# Nanobody substitutions against a bacterial lactoylglutathione lyase-like protein

The target is a bacterial lactoylglutathione lyase-like protein: MRLLTALLAAALIAGCASNERTAPMATVGLVKIPVTDLAKAAAFYRESLGLKEEFAVVEYGWAQYETGAVPLCLYVPGKGGGNGVPGHCDSVHLVVENAAAFHDEVAKRCKSPVGAVMKSDDGGVFFEIRDPDGNTIKVMQRGK

The starting nanobody, numbered sequentially along its chain, is: EVQLVESGGGLVQAGGSLRLSCVASGIIESLYFVAWYRQPPGNERDWVATILDDITFYADSVKGRFTVSRDNAKNTLYLQMNSLEPEDTATYYCWDRFRRIWGQGTLVTVSS

Backbone model:
Amino acid sequence: MRLLTALLAAALIAGCASNERTAPMATVGLVKIPVTDLAKAAAFYRESLGLKEEFAVVEYGWAQYETGAVPLCLYVPGKGGGNGVPGHCDSVHLVVENAAAFHDEVAKRCKSPVGAVMKSDDGGVFFEIRDPDGNTIKVMQRGK
Amino acid sequence: EVQLVESGGGLVQAGGSLRLSCVASGIIESLYFVAWYRQPPGNERDWVATILDDITFYADSVKGRFTVSRDNAKNTLYLQMNSLEPEDTATYYCWDRFRRIWGQGTLVTVSS
């Protein structure tokens, strides 16, 4: 019925219901982040994070970004895209080729604080940033 | 290999109508995350409309004049364009977001 619920729920339920040993593998169709002000949030992802915007429709409370096969999306709760709590999403990780370089470009564009570049125990390089609602985005360097 | 092929473009006078088709070929179960884009002469490709499952989205410039629809039995995406204006002149492309493939485009020219 609604955009996001039908896409994810229908595919997963249908794929898992069969008694087949070779049932089709489910894939993630999109990820979505709850936001309060779509225009303001979309500007952050487009301008501060530098993601290519596929489209944004403020009236519908929906935006989409070119992030590979699985688009990163923004939605305003209560308009059919979901009922998440803006500011409470911390589940999205972006992968980039050079996290320190990406951090420096984001820091030039972003007016709010950008987390420091960190190293994990296994040598991974990452930093965190918060969108206008306080949702957390972790940016990780592609491992090799 | 999956391919998208647009058709239905042509020359039409302002105020007229056209219906574009985008036929998907190859191994395809459904077209549930698909879009129309257009590239006006000398400009970048602009978003026109998207179908995501049963929900449709339209750019402000076409809202009320254009309607997207889908026939999954025929693996075909449609764009019904009404009340055409010269500013709608462009090459129109279909895009399968899930598979990340573009069609070849079909030219629409709207004369004043």

All structures and binding outcomes here are computed predictions, not measurements.

## CDR1 and CDR2

What does round 1 achieve with Y32E and F57I? The binder's Tyr32, in CDR1, has no lasting contact, while its Phe57, in CDR2, lies against the target's Phe55, Tyr60 and Trp62. Predicted binding is greatly reduced, and the starting design remains the current lead. No reliable complex emerges. Losing a ring from that aromatic patch may be responsible, but so may the added charge.

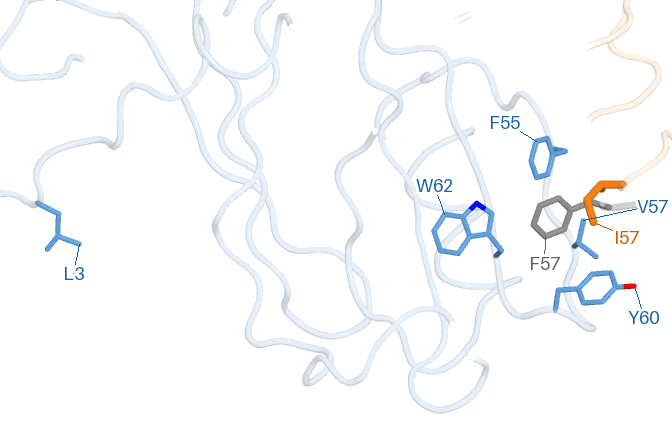
F57I near the target's Phe55, Val57, Tyr60 and Trp62, with the old side chain gray, the new one orange and target residues blue. Only one of the repeated predictions is pictured each time, with dashes for its possible hydrogen bonds; the text follows the consensus of the predictions, so the two can differ.

How do Y32W, I55M and F98L fare in round 2? The binder's Tyr32 and Ile55 (CDR2) make no regular contact, and its Phe98 (CDR3) only grazes target Thr27. Predicted binding is improved, making this the current lead. Met55 now rests on target Trp62, Trp32 brushes target Gly29, and Leu98 brushes target Gly29 and Ala69. Methionine's flexible reach toward an aromatic ring plausibly helps, though the substitutions share the credit.

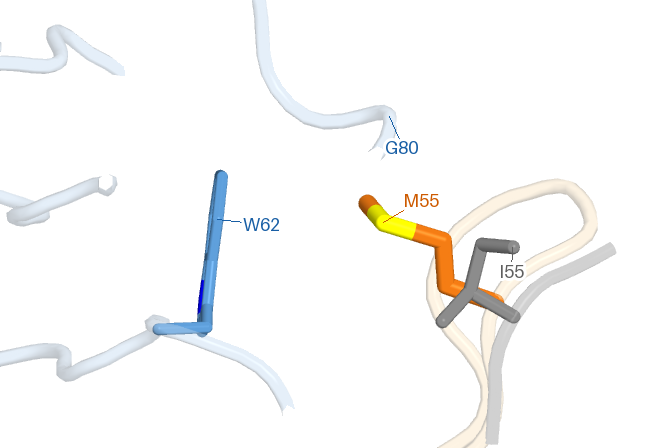
I55M near the target's Trp62 and Gly80, with the old binder laid onto the new pose.

What follows from F33M and T56L in round 3? The binder's Phe33, in CDR1, sits against target Gln64 and Pro71, and its Thr56, in CDR2, skims target Tyr60. Together they improve predicted binding, and both join the current lead. Met33 keeps Pro71 but gives up Gln64, while Leu56 still only skims Tyr60. The binder's Trp32 now settles onto target Gly29 and Leu30, perhaps because a slimmer neighbor leaves it room.

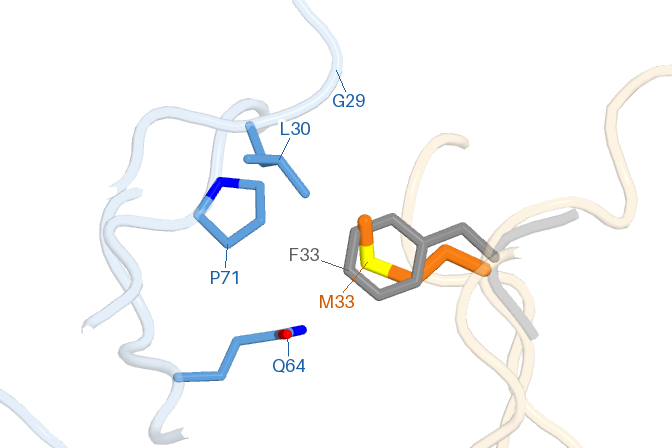
F33M beside the target's Gly29, Leu30, Gln64 and Pro71.

Where do E29G, W32Y and M33F take the design in round 4? The binder's Glu29 has no steady partner, its Trp32 covers target Gly29 and Leu30, and its Met33 meets target Pro71. Predicted binding is reduced, so none is kept. Phe33 regains target Gln64 and the binder's Arg100 picks up target Ala69, but neither Tyr32 nor the new glycine holds a contact. Losing tryptophan's broad nonpolar face is a likely cost, although it is not tested alone.

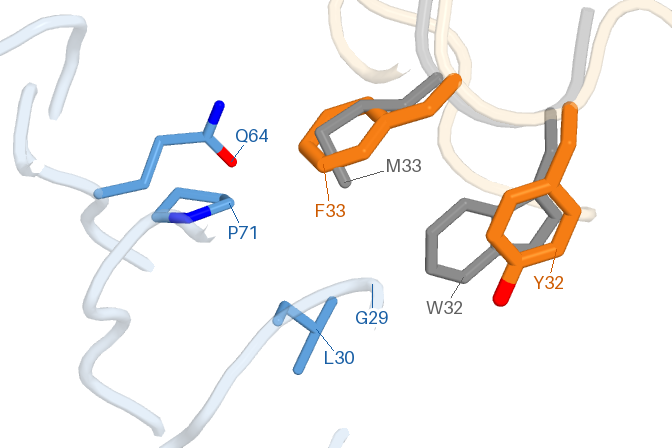
M33F and W32Y near the target's Gly29, Leu30, Gln64 and Pro71.

What does F57W do in round 5? In the current lead, the binder's Phe57 contacts target Phe55, Val57, Tyr60 and Trp62. The larger ring reduces predicted binding and is dropped. It reaches the same residues, but the binder's Met55 loses target Trp62, suggesting that extra bulk disturbs the neighboring fit.

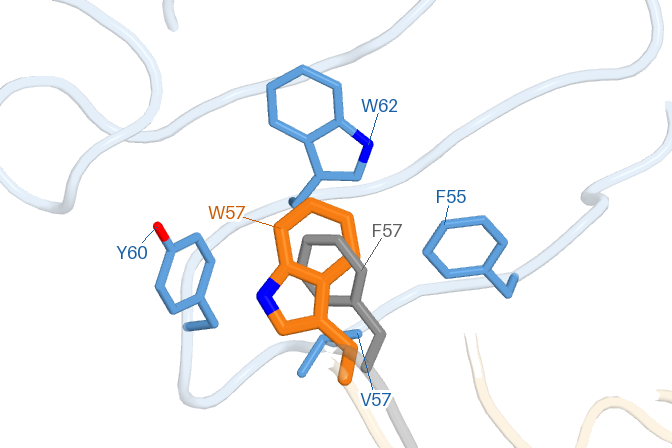
F57W among the target's Phe55, Val57, Tyr60 and Trp62.

## CDR3 and the strands and loop it faces

How does the binder respond to M55L and R97T in round 6? Its Met55 leans on target Trp62. Its Arg97, in CDR3, lies against target Glu54 and Pro71, forms a salt bridge with Glu54, and hydrogen-bonds to the backbone of target Gly68 and Ala69. Predicted binding is sharply reduced, and the pair is discarded. The model finds no dependable pose. Threonine lacks arginine's charge and reach, a plausible cause, though Leu55 may contribute.

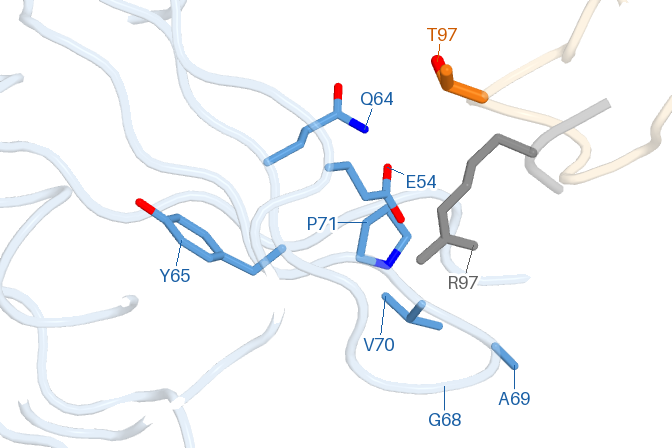
R97T near the target's Glu54, Gly68, Ala69 and Pro71.

What about R97H alone, in round 7? It replaces the binder arginine that links target Glu54 to the Gly68–Ala69 backbone. Again predicted binding is greatly reduced, and the current lead stands. His97 hydrogen-bonds to Glu54, but the salt bridge and backbone bonds disappear, as does the salt bridge from binder Arg100 to target Glu66. Shorter and usually neutral, histidine seems unable to hold this region together.

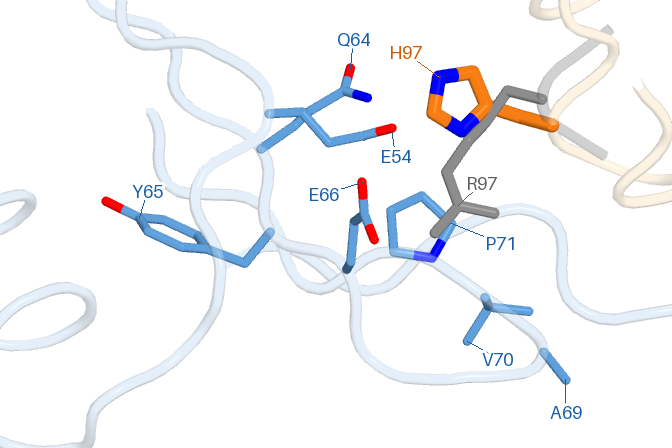
R97H near the target's Glu54, Glu66, Ala69 and Pro71.

What comes of Y58F with R97M in round 8? The binder's Tyr58, in CDR2, only brushes target Val57, while its Arg97 binds target Glu54 and the nearby loop. The pair leaves predicted binding much reduced and is not kept. No trustworthy pose results. Methionine resembles arginine's nonpolar stem but cannot supply its salt bridge or backbone hydrogen bonds, which may explain the loss.

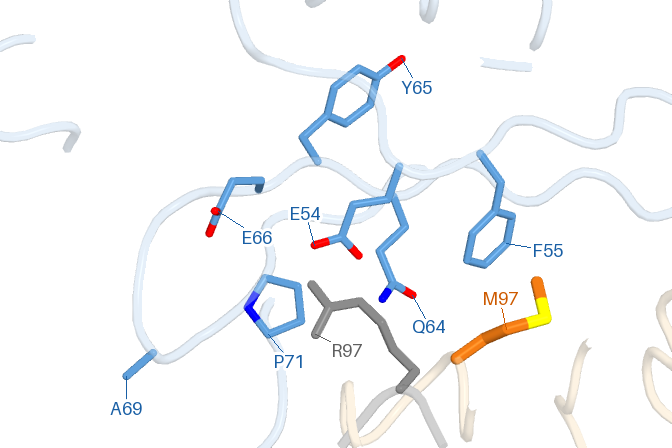
R97M near the target's Glu54, Glu66, Ala69 and Pro71.

And Y58F by itself, in round 9? This removes the hydroxyl from a binder ring that just reaches target Val57. Predicted binding is essentially unchanged, and the current lead keeps Tyr58. Phe58 makes the same glancing contact, so the hydroxyl appears dispensable. That points to R97M as the main cause in round 8.

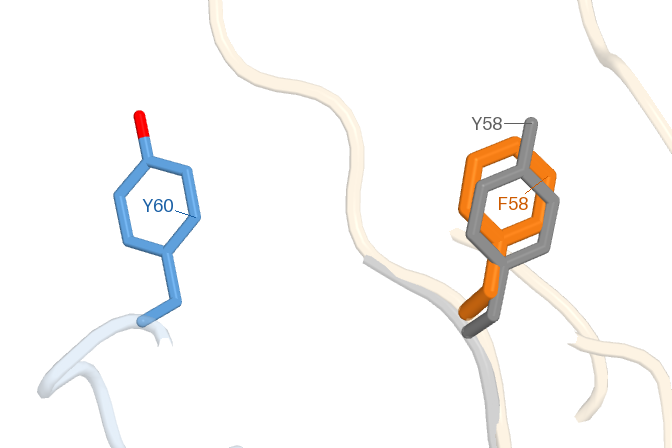
Y58F near the target's Tyr60.

## The nonpolar face and the CDR3 arginines

How are M33W and T50I received in round 10? The binder's Met33 touches target Pro71, and its Thr50, in CDR2, touches target Phe55. Predicted binding is strongly reduced, so neither is carried forward. With no credible complex to inspect, crowding by the larger side chains is only a guess, and either could be responsible.

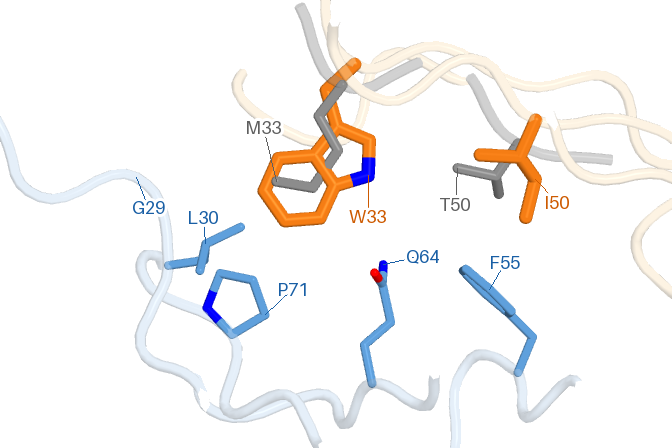
M33W and T50I near the target's Leu30, Phe55, Gln64 and Pro71.

What happens when round 11 combines F57V, Y58F and R97P? The binder's Phe57 spans the target's aromatic patch, its Tyr58 grazes target Val57, and its Arg97 pairs with target Glu54. Predicted binding is greatly reduced, and the current lead holds.

The pose moves. The new valine touches only target Val57, Phe58 has no steady partner, and Pro97 meets target Phe55. The binder's Trp32 and Met33 lose their former contacts, with Met33 moving to target Trp62 and binder Leu52 gaining target Val57 and Tyr60. Removing both the ring and the arginine probably leaves too little to fix the original orientation.

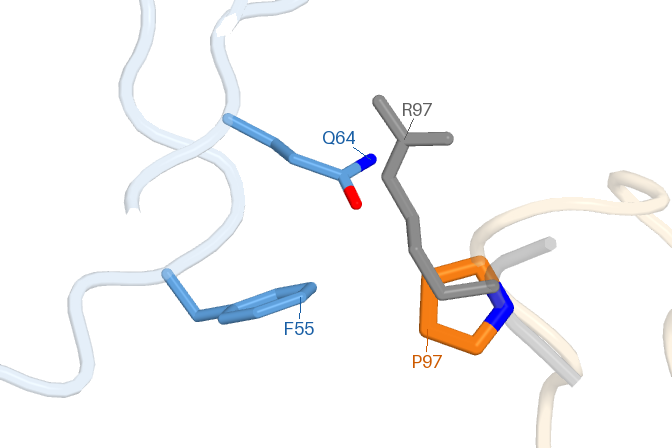
R97P near the target's Phe55 and Gln64, with the old binder laid onto the new pose.

What is the effect of R100T in round 12? The binder's Arg100, in CDR3, forms a salt bridge with target Glu66 and lies against target Gly68, hydrogen-bonding to its backbone. The substitution reduces predicted binding and is set aside. Thr100 keeps no stable contact, apparently being too short to reach the loop. The loss is milder than with R97H, suggesting that this arginine plays a supporting role.

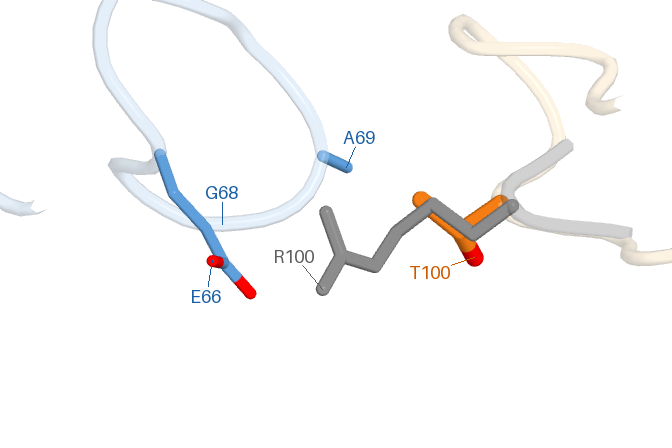
R100T near the target's Glu66, Gly68 and Ala69.

How do F57L and R100W perform in round 13? The binder's Phe57 contacts target Phe55, Val57, Tyr60 and Trp62, and its Arg100 engages target Glu66 and Gly68. With both replaced, predicted binding is reduced, and neither is retained. Leu57 keeps only Phe55 and Tyr60. Trp100 lies against Glu66 and Gly68 without the salt bridge or hydrogen bond, and binder Trp95 gains target Glu54. The new packing seems not to repay the lost polar bonds and aromatic coverage.

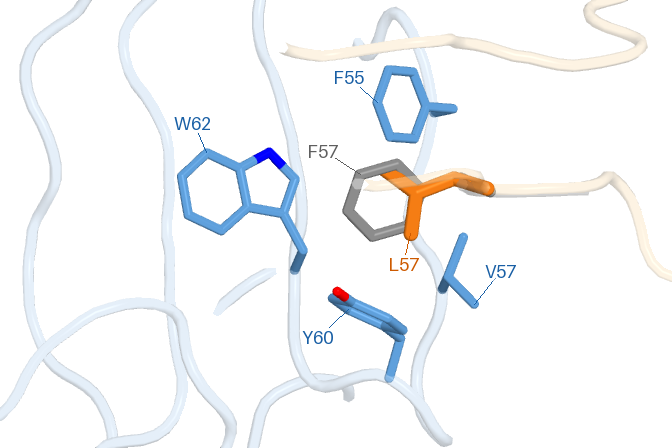
F57L among the target's Phe55, Val57, Tyr60 and Trp62.

What does round 14 yield with Y58F and R97N? The binder's Tyr58 lightly touches target Val57, and its Arg97 connects target Glu54 with the Gly68–Ala69 backbone. Predicted binding is heavily reduced, and the pair is dropped. No convincing pose is found. Since Y58F alone was neutral, asparagine is the likely cause: it can donate hydrogen bonds, but it is short and uncharged.

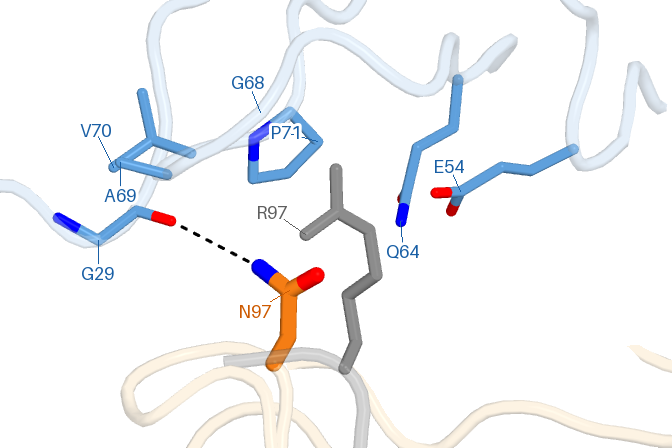
R97N near the target's Glu54, Gly68, Ala69 and Pro71.

## Around the target's Leu30 and Trp62

What difference does F57Y make in round 15? It adds a hydroxyl to the binder ring lying against target Phe55, Val57, Tyr60 and Trp62. Predicted binding is reduced, so Phe57 stays. Tyr57 retains those partners and binder Arg100 gains target Ala69, but binder Met55 loses target Trp62, just as with F57W. Even a modest enlargement of the ring seems to unsettle that contact.

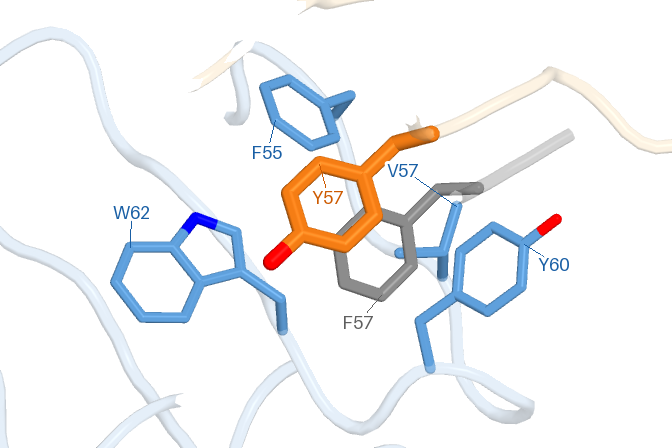
F57Y among the target's Phe55, Val57, Tyr60 and Trp62.

What results from E29S and S30E in round 16? Neither the binder's Glu29 nor its Ser30, both in CDR1, regularly touches the target. The swap leaves predicted binding about unchanged and is not adopted. The new residues make no steady contact either, so the charge probably just moves along a stretch outside the interface.

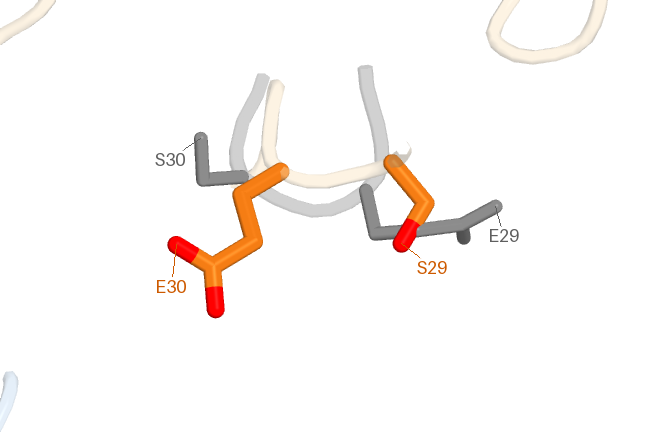
E29S and S30E, with no target residue close enough to be drawn.

How does L52I play out in round 17? The binder's Leu52, in CDR2, touches target Leu30 and Trp62. Predicted binding is improved, and this design becomes the current lead. Ile52 keeps Trp62 but loses Leu30, so its own contacts do not explain the gain. Branching nearer the backbone may suit the local shape.

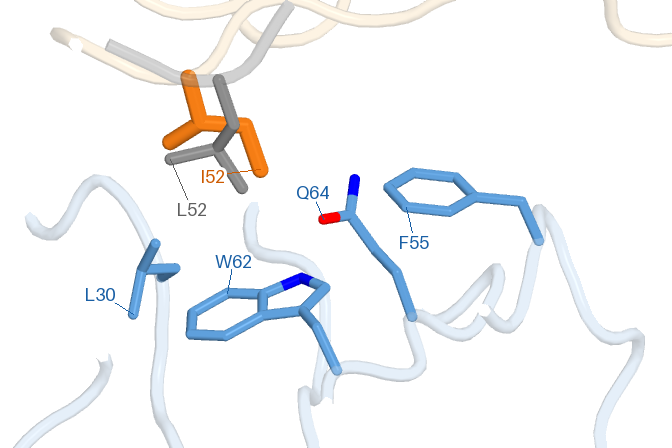
L52I near the target's Leu30, Phe55, Trp62 and Gln64.

What do M55V and F57W bring in round 18? The binder's Met55 rests on target Trp62, and its Phe57 on target Phe55, Val57, Tyr60 and Trp62. Predicted binding is greatly reduced, and the current lead is retained. No reliable pose emerges. F57W alone cost less in an earlier lead, so the shorter valine may compound the loss, though the comparison is not exact.

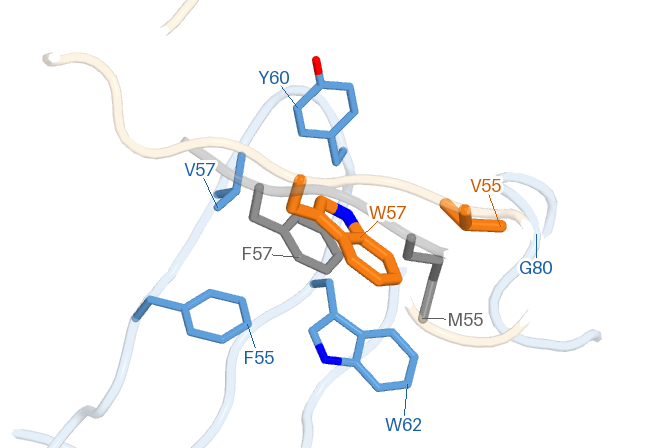
F57W and M55V near the target's Phe55, Val57, Tyr60 and Trp62.

## What this target favors

The best design overall comes from round 17 and carries Y32W, F33M, L52I, I55M, T56L and F98L. Its modelled interface is confident, and its predicted binding is greatly improved over the start.

Its sequence is: EVQLVESGGGLVQAGGSLRLSCVASGIIESLWMVAWYRQPPGNERDWVATIIDDMLFYADSVKGRFTVSRDNAKNTLYLQMNSLEPEDTATYYCWDRLRRIWGQGTLVTVSS

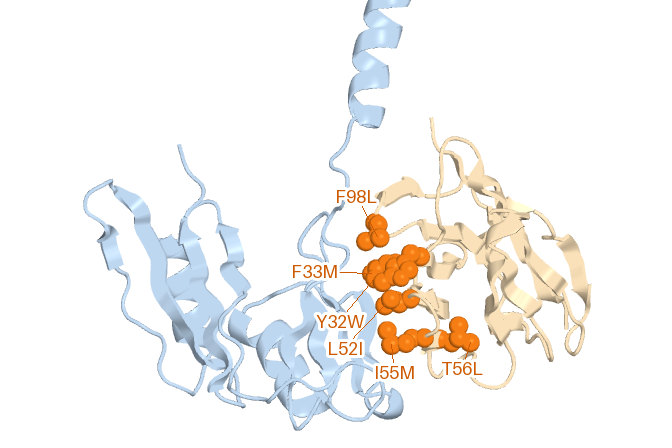
The whole final complex, with the target pale blue, the binder pale orange and side chains that differ from the start as orange spheres.

The predictions favor long, positively charged side chains at binder positions 97 and 100. Arg97 joins target Glu54 to the Gly68–Ala69 backbone, and every design lacking it fares far worse. Arg100 adds a salt bridge to target Glu66.

On the target's aromatic patch, they favor phenylalanine at binder position 57, with Ile52 and Met55 against target Trp62. The binder's Trp47 and Thr50 cover target Phe55, and its framework Lys63 pairs with target Glu59, though none of these is varied alone. Around target Gly29, Leu30 and Pro71, the favored binder combination is a broad Trp32, a flexible Met33 and a nonpolar Leu98.

The predictions argue against replacing either arginine, enlarging the ring at binder position 57 or exchanging it for an aliphatic side chain, and adding bulk at binder positions 33 and 50 together. Binder positions 29, 30 and 58 appear more tolerant, but the substitutions tried there offer no predicted gain.